Changing an antibody Fv against a transglycosylase-like protein

The starting design is an antibody Fv set against a soluble lytic murein transglycosylase-like protein from Nitrobacteraceae. Every structure and binding outcome here comes from computation, with nothing measured in the laboratory.

Target sequence: MKRLISAVAIAAVMGTSLPAFGSDIRSIIDAAADAQGIPRALAHAVVKVESNYNCRLRGRAGERGIMQVKPATAREVGVTGNLFDCATGARAGMAYLRLAISRGGSGCAGVSLYQRGVYARPRCTAYGQKVMRAFAAMH

Starting design: VH: QVQLVQSGAEVKKPGASVKVSCKAFGYTFTDYFMHWVRQAPGQGLEWVGWILPEDGITNYAQKFQGRVTMTRDTSISTAYMELSRLRSDDTAVYYCAREDYDDDNTALFAYWGQGTMVTVSS VL: DIQMTQSPSSVSASVGDRVTIACRASQSINNKLNWYQQRPGKAPQLLIYAASSLQSGVPSRFSGSGSGTDFTLTINSLQPEDFATYYCQQNIGSRATFGGGTKLEIK

Backbone model:
Amino acid sequence: MKRLISAVAIAAVMGTSLPAFGSDIRSIIDAAADAQGIPRALAHAVVKVESNYNCRLRGRAGERGIMQVKPATAREVGVTGNLFDCATGARAGMAYLRLAISRGGSGCAGVSLYQRGVYARPRCTAYGQKVMRAFAAMH
Amino acid sequence: QVQLVQSGAEVKKPGASVKVSCKAFGYTFTDYFMHWVRQAPGQGLEWVGWILPEDGITNYAQKFQGRVTMTRDTSISTAYMELSRLRSDDTAVYYCAREDYDDDNTALFAYWGQGTMVTVSS
Amino acid sequence: DIQMTQSPSSVSASVGDRVTIACRASQSINNKLNWYQQRPGKAPQLLIYAASSLQSGVPSRFSGSGSGTDFTLTINSLQPEDFATYYCQQNIGSRATFGGGTKLEIK
């Protein structure tokens, strides 16, 4: 077995993260989530599913960074800059997640819009189920 | 097979610039981040920065901001690192390394160039 | 940036010994910790990735463990070819960082 992923469990115990002294990945995600009124645990669940906290992840369809945002999506939510920068990627992704949640709620159907596109009909998909499972594991 | 071949050793004076090349073989050059890592004699590994060859976007360690420029030529699958205003403590072996991922998106360096010695002396 | 602290900075051991090397991250990096081996005059080589996964071709006497902030590399039954310097690395943030290295000397 190549690896044992415990990123969800480690995120759930992140009470040891450094609060004010640096730009760590967890603090960056928390700040972006707070700015959009998104529960931190849900934000971390989406980040885990999208990139497993990899700020340099490239998706096959042009998705970039920690929340797998396409450049066009970043423009739609008014975010400019390098999507492979952890803070910029998190800011763009959280803004788009806010739109998804505003349209479909904070459960499976709304979270599924993050992958499907915020103009799609809200529907619980395998993607949304994966995120909600990761979210539950963080409690 | 994946291979990274770097340019030869350089001797420079303080204040000059150096440009090190890293030619990629055996894979699609534009699909992978290329990192630069240096090692001063008797010292540890120090990360310098990365470039994504596809569109040339970069990120540099704060220590090197304003002195390092990373570029690439996709027609010959070659990455470059240029360091300006050289000083004696820039003497080091400079490595290129390709970023790879495991199934869970762990970023790792499985392939390294052979290293390029840059000596800065008066 | 995420700081990586290795200990000890050097260790002397005999063939056949068990050696452990520690690495601490300044913040949680989950299991996203890599280990590299560097023999004198050579480029570093990937040894272990994702805290505990052995790279292809690495002998089973090498093992890694840990998660969060505290990680360990273990060499069981030390061999002469294990004389090298070992580096831990995180590469999860915007920028990669390495530990200071641990030089393993064979008595």

Heavy-chain residues carry the prefix H:, light-chain residues L:, and target residues none. Numbering runs sequentially along each chain, without following an antibody scheme.

The Fv sits mostly on target loops, around three arginines. R56 lies against H:F33 and H:W50, forms a salt bridge with H:E99, and makes hydrogen bonds to CDR-L3. R58 pairs with H:E54, and R64 with H:D55. Nonpolar heavy-chain residues gather around F84, while the light chain reaches I25 and Y53. This design is the running best to begin with.

The first mutant is H:E99->D, which shortens the CDR-H3 glutamate that lies along R56 and pairs with its charge. Predicted affinity decreases. The mutant cannot be placed reliably on the target, so its contacts are unknown. Aspartate keeps the charge but is one methylene shorter, which suggests that the acid needs its full reach.

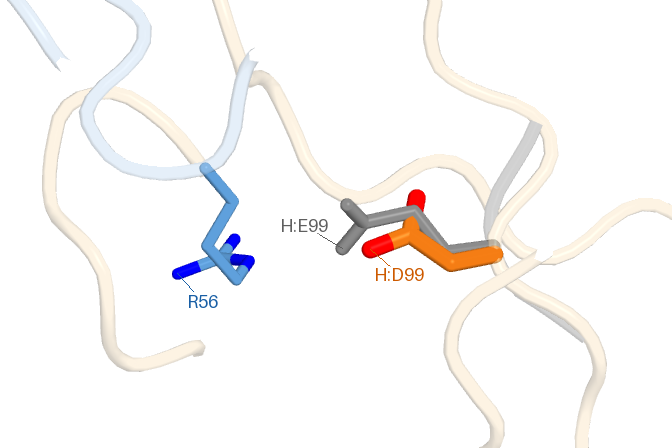
H:E99->D is overlaid on the earlier pose beside target R56, with the old side chain gray, the new one orange and the target blue. Here and below, any dashes link polar atoms that lie close in one sampled model; some don't hold up in repeat predictions, and the text doesn't count them.

H:F33->D replaces a CDR-H1 ring that rests against R56, R58 and F84. This mutant is expected to be a weaker binder, and its position on the target is uncertain. An acid might seem a natural partner for arginines, but their flat guanidinium groups also sit well against aromatic rings. Aspartate probably cannot replace that broad surface, and it offers little to F84.

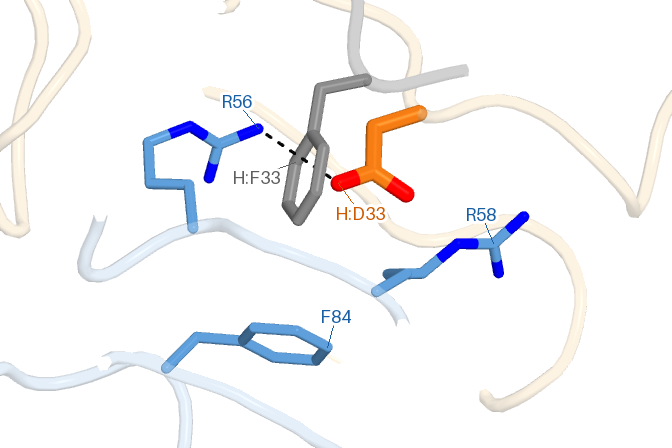
H:F33->D is shown with target R56, R58 and F84.

H:D104->S/L:N91->L alters both CDR3 loops. H:D104 hydrogen-bonds to N52 through its backbone, while L:N91 uses both backbone and side chain to bond with R56. The pair comes out behind in the prediction, with no dependable pose. Leucine cannot make the amide's hydrogen bond, a plausible cause, but serine also removes a charge, and the two effects cannot be separated.

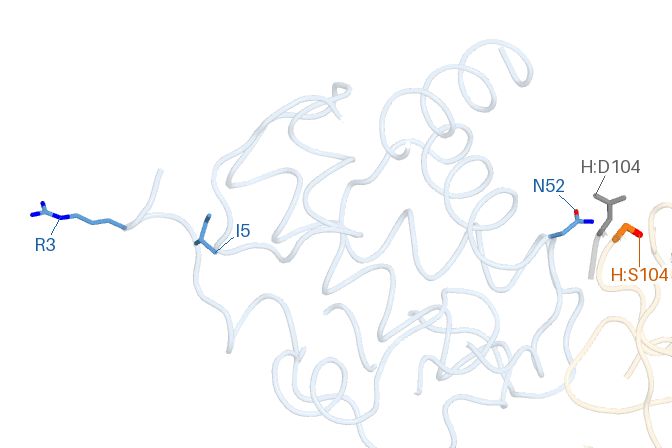
H:D104->S is shown with target R3, I5 and N52.

H:D102->L puts a hydrophobic side chain in place of a CDR-H3 aspartate that has no consistent contact with the target. The result is a predicted loss. No trustworthy pose emerges, and the contacts do not explain the outcome. The aspartate may help shape the loop or complement the target's positive charge from a distance.

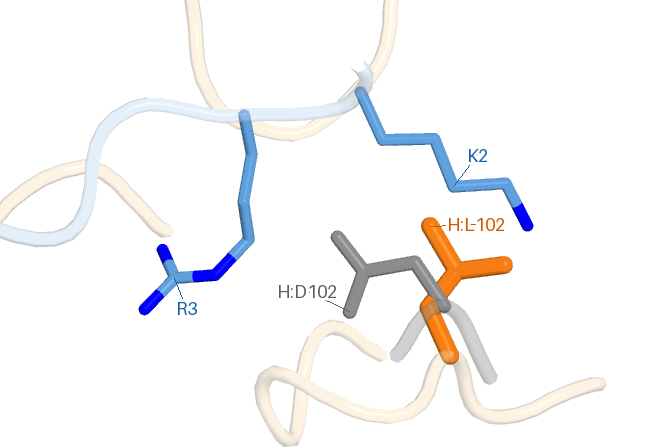
H:D102->L is overlaid on the earlier pose, with target K2 and R3.

H:D55->Q exchanges the CDR-H2 acid that pairs with R64 for a longer, neutral amide. The mutant is predicted to bind more weakly, and its placement is unresolved. Glutamine can form hydrogen bonds but not a salt bridge, so polarity alone seems insufficient here.

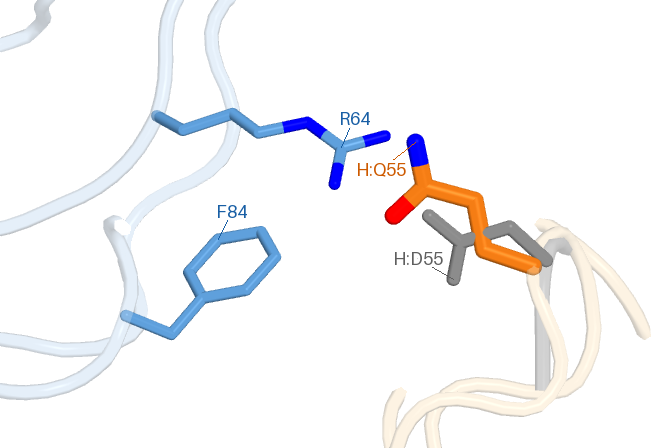
H:D55->Q is overlaid on the earlier pose, with target R64 and F84.

H:D55->L gives the same partner of R64 a nonpolar side chain of similar branching, not far from F84. Predicted affinity decreases sharply. There is no reliable pose to inspect, but leucine offers arginine neither charge nor hydrogen bonds, which may explain the size of the drop.

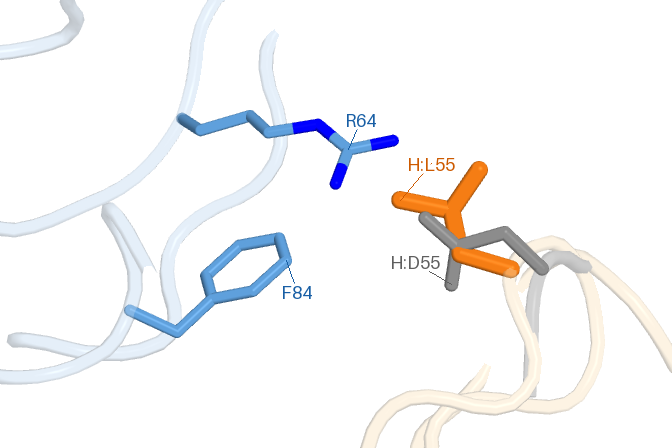
H:D55->L appears on the earlier pose alongside target R64 and F84.

H:H35->Y enlarges a CDR-H1 residue that only grazes R56. It comes out behind in the prediction, without a well-defined complex. This position usually lies near the junction of the two variable domains, where tyrosine could crowd the residues around R56. The starting design remains the running best.

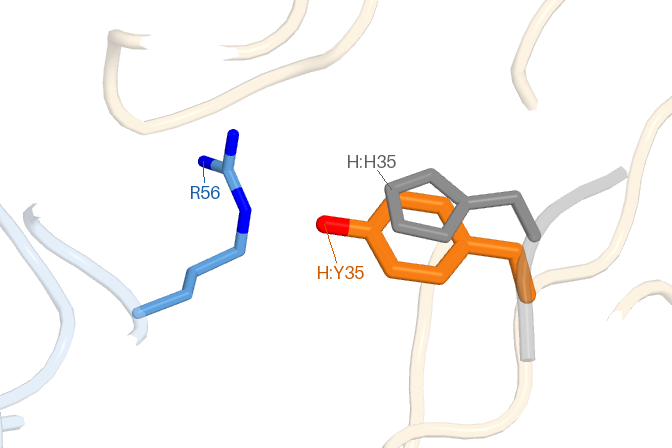
H:H35->Y is shown beside target R56.

L:I92->F places an aromatic ring in CDR-L3, where isoleucine rests on I25 and Y53. Predicted affinity increases, and this mutant becomes the running best. Phenylalanine keeps both partners, and elsewhere H:N105 now packs against N54. The larger, flatter side chain probably covers the nonpolar patch more fully and suits the ring of Y53.

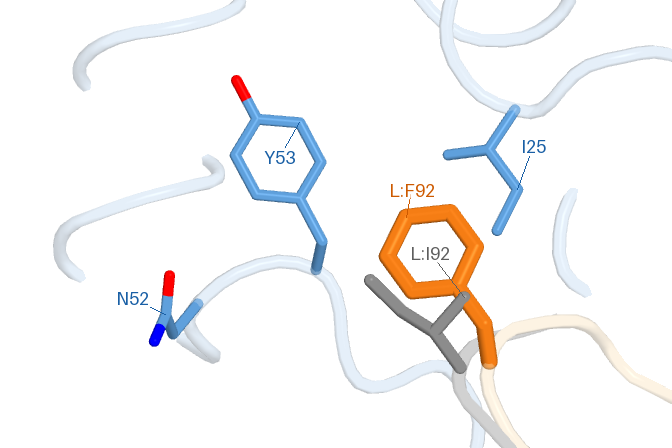
L:I92->F is shown with target I25, N52 and Y53.

With L:F92 carried forward, the next mutant is H:L52->I/L:G93->R. H:L52 lies against R58 and F84, and the backbone of L:G93 hydrogen-bonds to R56. The predicted loss is large, and no convincing pose is found. Replacing glycine with arginine could strain the loop and bring bulk and positive charge close to R56. Isoleucine's different branching could also disturb packing, so neither change can be blamed alone.

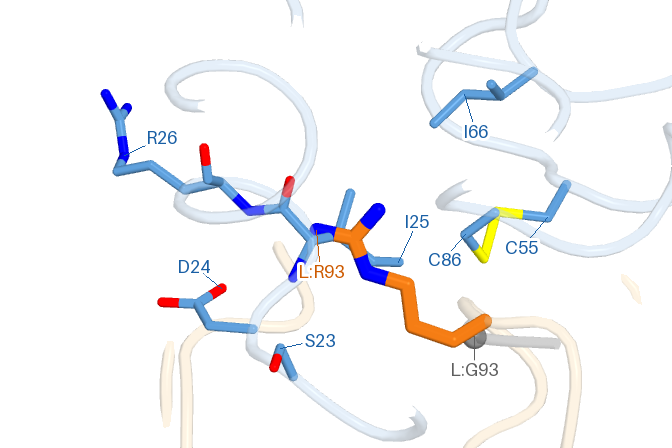
L:G93->R is overlaid on the earlier pose among target residues including D24, I25, R26, C55 and C86.

L:K32->H changes a CDR-L1 lysine that just brushes N52. The mutant is predicted to bind more tightly and becomes the running best. Histidine hydrogen-bonds to the backbone of N52 and rests against Y53. Elsewhere, H:H35 closes on R56, and H:Y101 gains packing with L57 and a hydrogen bond to the R58 backbone, while H:N105 gives up its packing with N54 and a bond to the S51 backbone. A compact polar ring likely fits here better than a flexible cation facing an already basic surface.

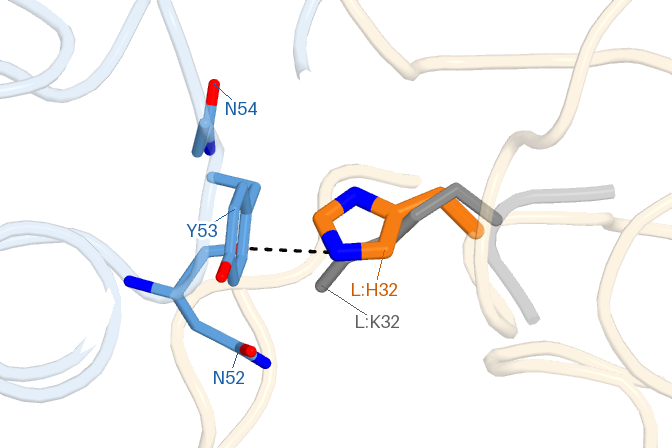
L:K32->H is shown with target N52, Y53 and N54.

L:H32->W swaps that histidine, with its contacts to N52 and Y53, for a larger ring system. Predicted affinity decreases, so histidine stays. Tryptophan lies against Y53 and N54 but lacks the bond to the N52 backbone. H:Y101 picks up N54 while losing its bond to R58, and H:H35 no longer packs against R56. The added surface apparently does not make up for well-placed hydrogen bonds.

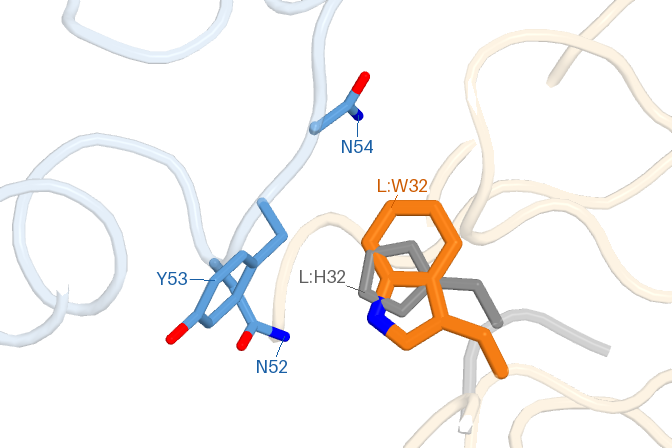
L:H32->W is shown with target N52, Y53 and N54.

H:D55->W puts a large aromatic group where aspartate forms its salt bridge with R64. This mutant is expected to be a much weaker binder, and its contacts cannot be assigned with confidence. Tryptophan can stack with arginine, but here that seems no substitute for a small acid.

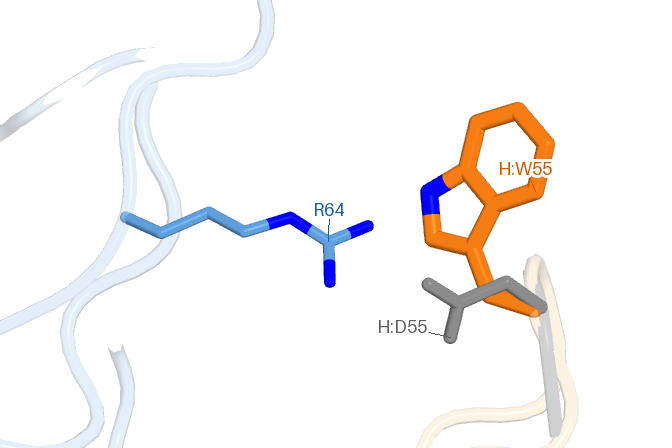
H:D55->W is overlaid on the earlier pose beside target R64.

H:D55->Q again removes the charge that faces R64, this time in a design carrying L:F92 and L:H32. It comes out far behind the running best in the prediction, once more without a settled pose. The light-chain improvements do not appear to make the salt bridge dispensable.

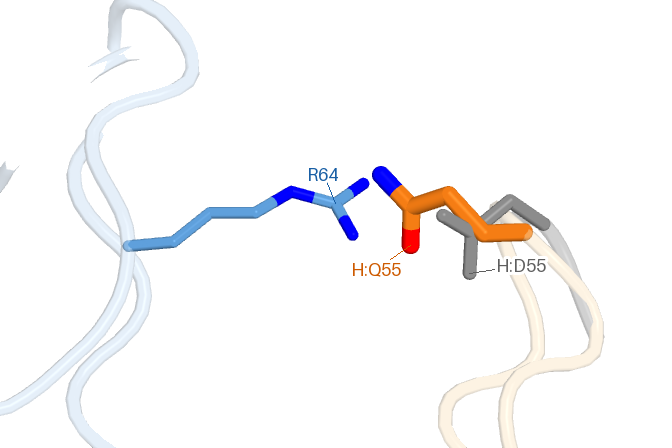
H:D55->Q appears on the earlier pose with target R64.

H:H35->Q/L:R95->W changes two neighbours of R56: the histidine now packs against it, while the CDR-L3 arginine makes only glancing contact. The outcome is a predicted gain, and both changes are kept. L:W95 lies against G22, H:Q35 scarcely reaches R56, and H:Y101 loses its bond to the R58 backbone. New packing and the removal of a positive charge near R56 may help, as may a more flexible residue at H:35, but neither change is tested alone.

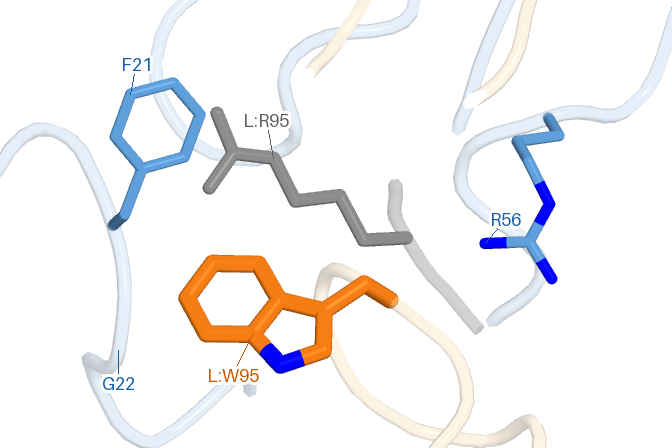
L:R95->W is shown with target F21, G22 and R56.

The overall best design is therefore H:H35->Q/L:K32->H/L:I92->F/L:R95->W. It is expected to be a much stronger binder than the start, and its interface is predicted with confidence.

Final design: VH: QVQLVQSGAEVKKPGASVKVSCKAFGYTFTDYFMQWVRQAPGQGLEWVGWILPEDGITNYAQKFQGRVTMTRDTSISTAYMELSRLRSDDTAVYYCAREDYDDDNTALFAYWGQGTMVTVSS VL: DIQMTQSPSSVSASVGDRVTIACRASQSINNHLNWYQQRPGKAPQLLIYAASSLQSGVPSRFSGSGSGTDFTLTINSLQPEDFATYYCQQNFGSWATFGGGTKLEIK

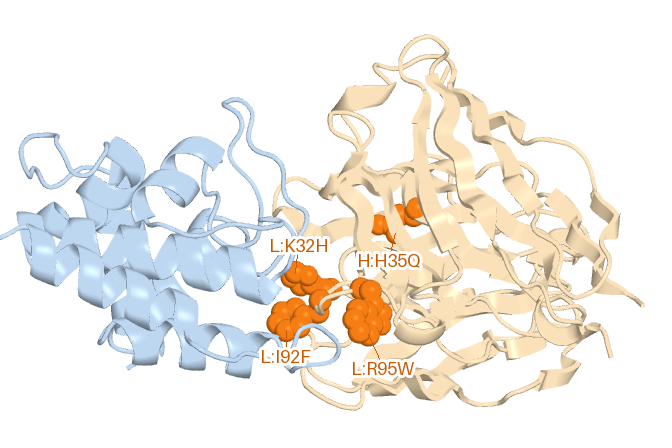
The whole final complex is shown with the target pale blue, the binder pale orange and the side chains that differ from the start as orange spheres.

Against this target, the predictions favor a binder that meets the arginines with both acids and aromatic rings. H:E99 pairs with R56, H:E54 with R58 and R64, and H:D55 with R64, while H:F33, H:W50 and H:L52 together cover R56, R58 and F84. L:N91 and the CDR-H3 residues H:Y101, H:D104 and H:N105 add hydrogen bonds along the loop from N52 to R56. Single changes support glutamate at H:99, aspartate at H:55 and phenylalanine at H:33; the other roles rest mainly on modelled contacts.

On the light chain, the predictions favor rings matched to their sites: phenylalanine at L:92 against I25, R26 and Y53, and histidine at L:32, where it can both touch Y53 and bond to the N52 backbone. Tryptophan at L:95, against G22, is favored in combination with glutamine at H:35.

They disfavor shortening H:E99, neutralizing H:D55, trading the H:F33 ring for an acid, and placing larger rings at H:35 or L:32. Leucine at L:91 and arginine at L:93 are suspect, though each appears only in a paired change. Even H:D102, which has no steady partner, fares better in the prediction as an acid than as leucine, so a residue without contacts is not necessarily free to change.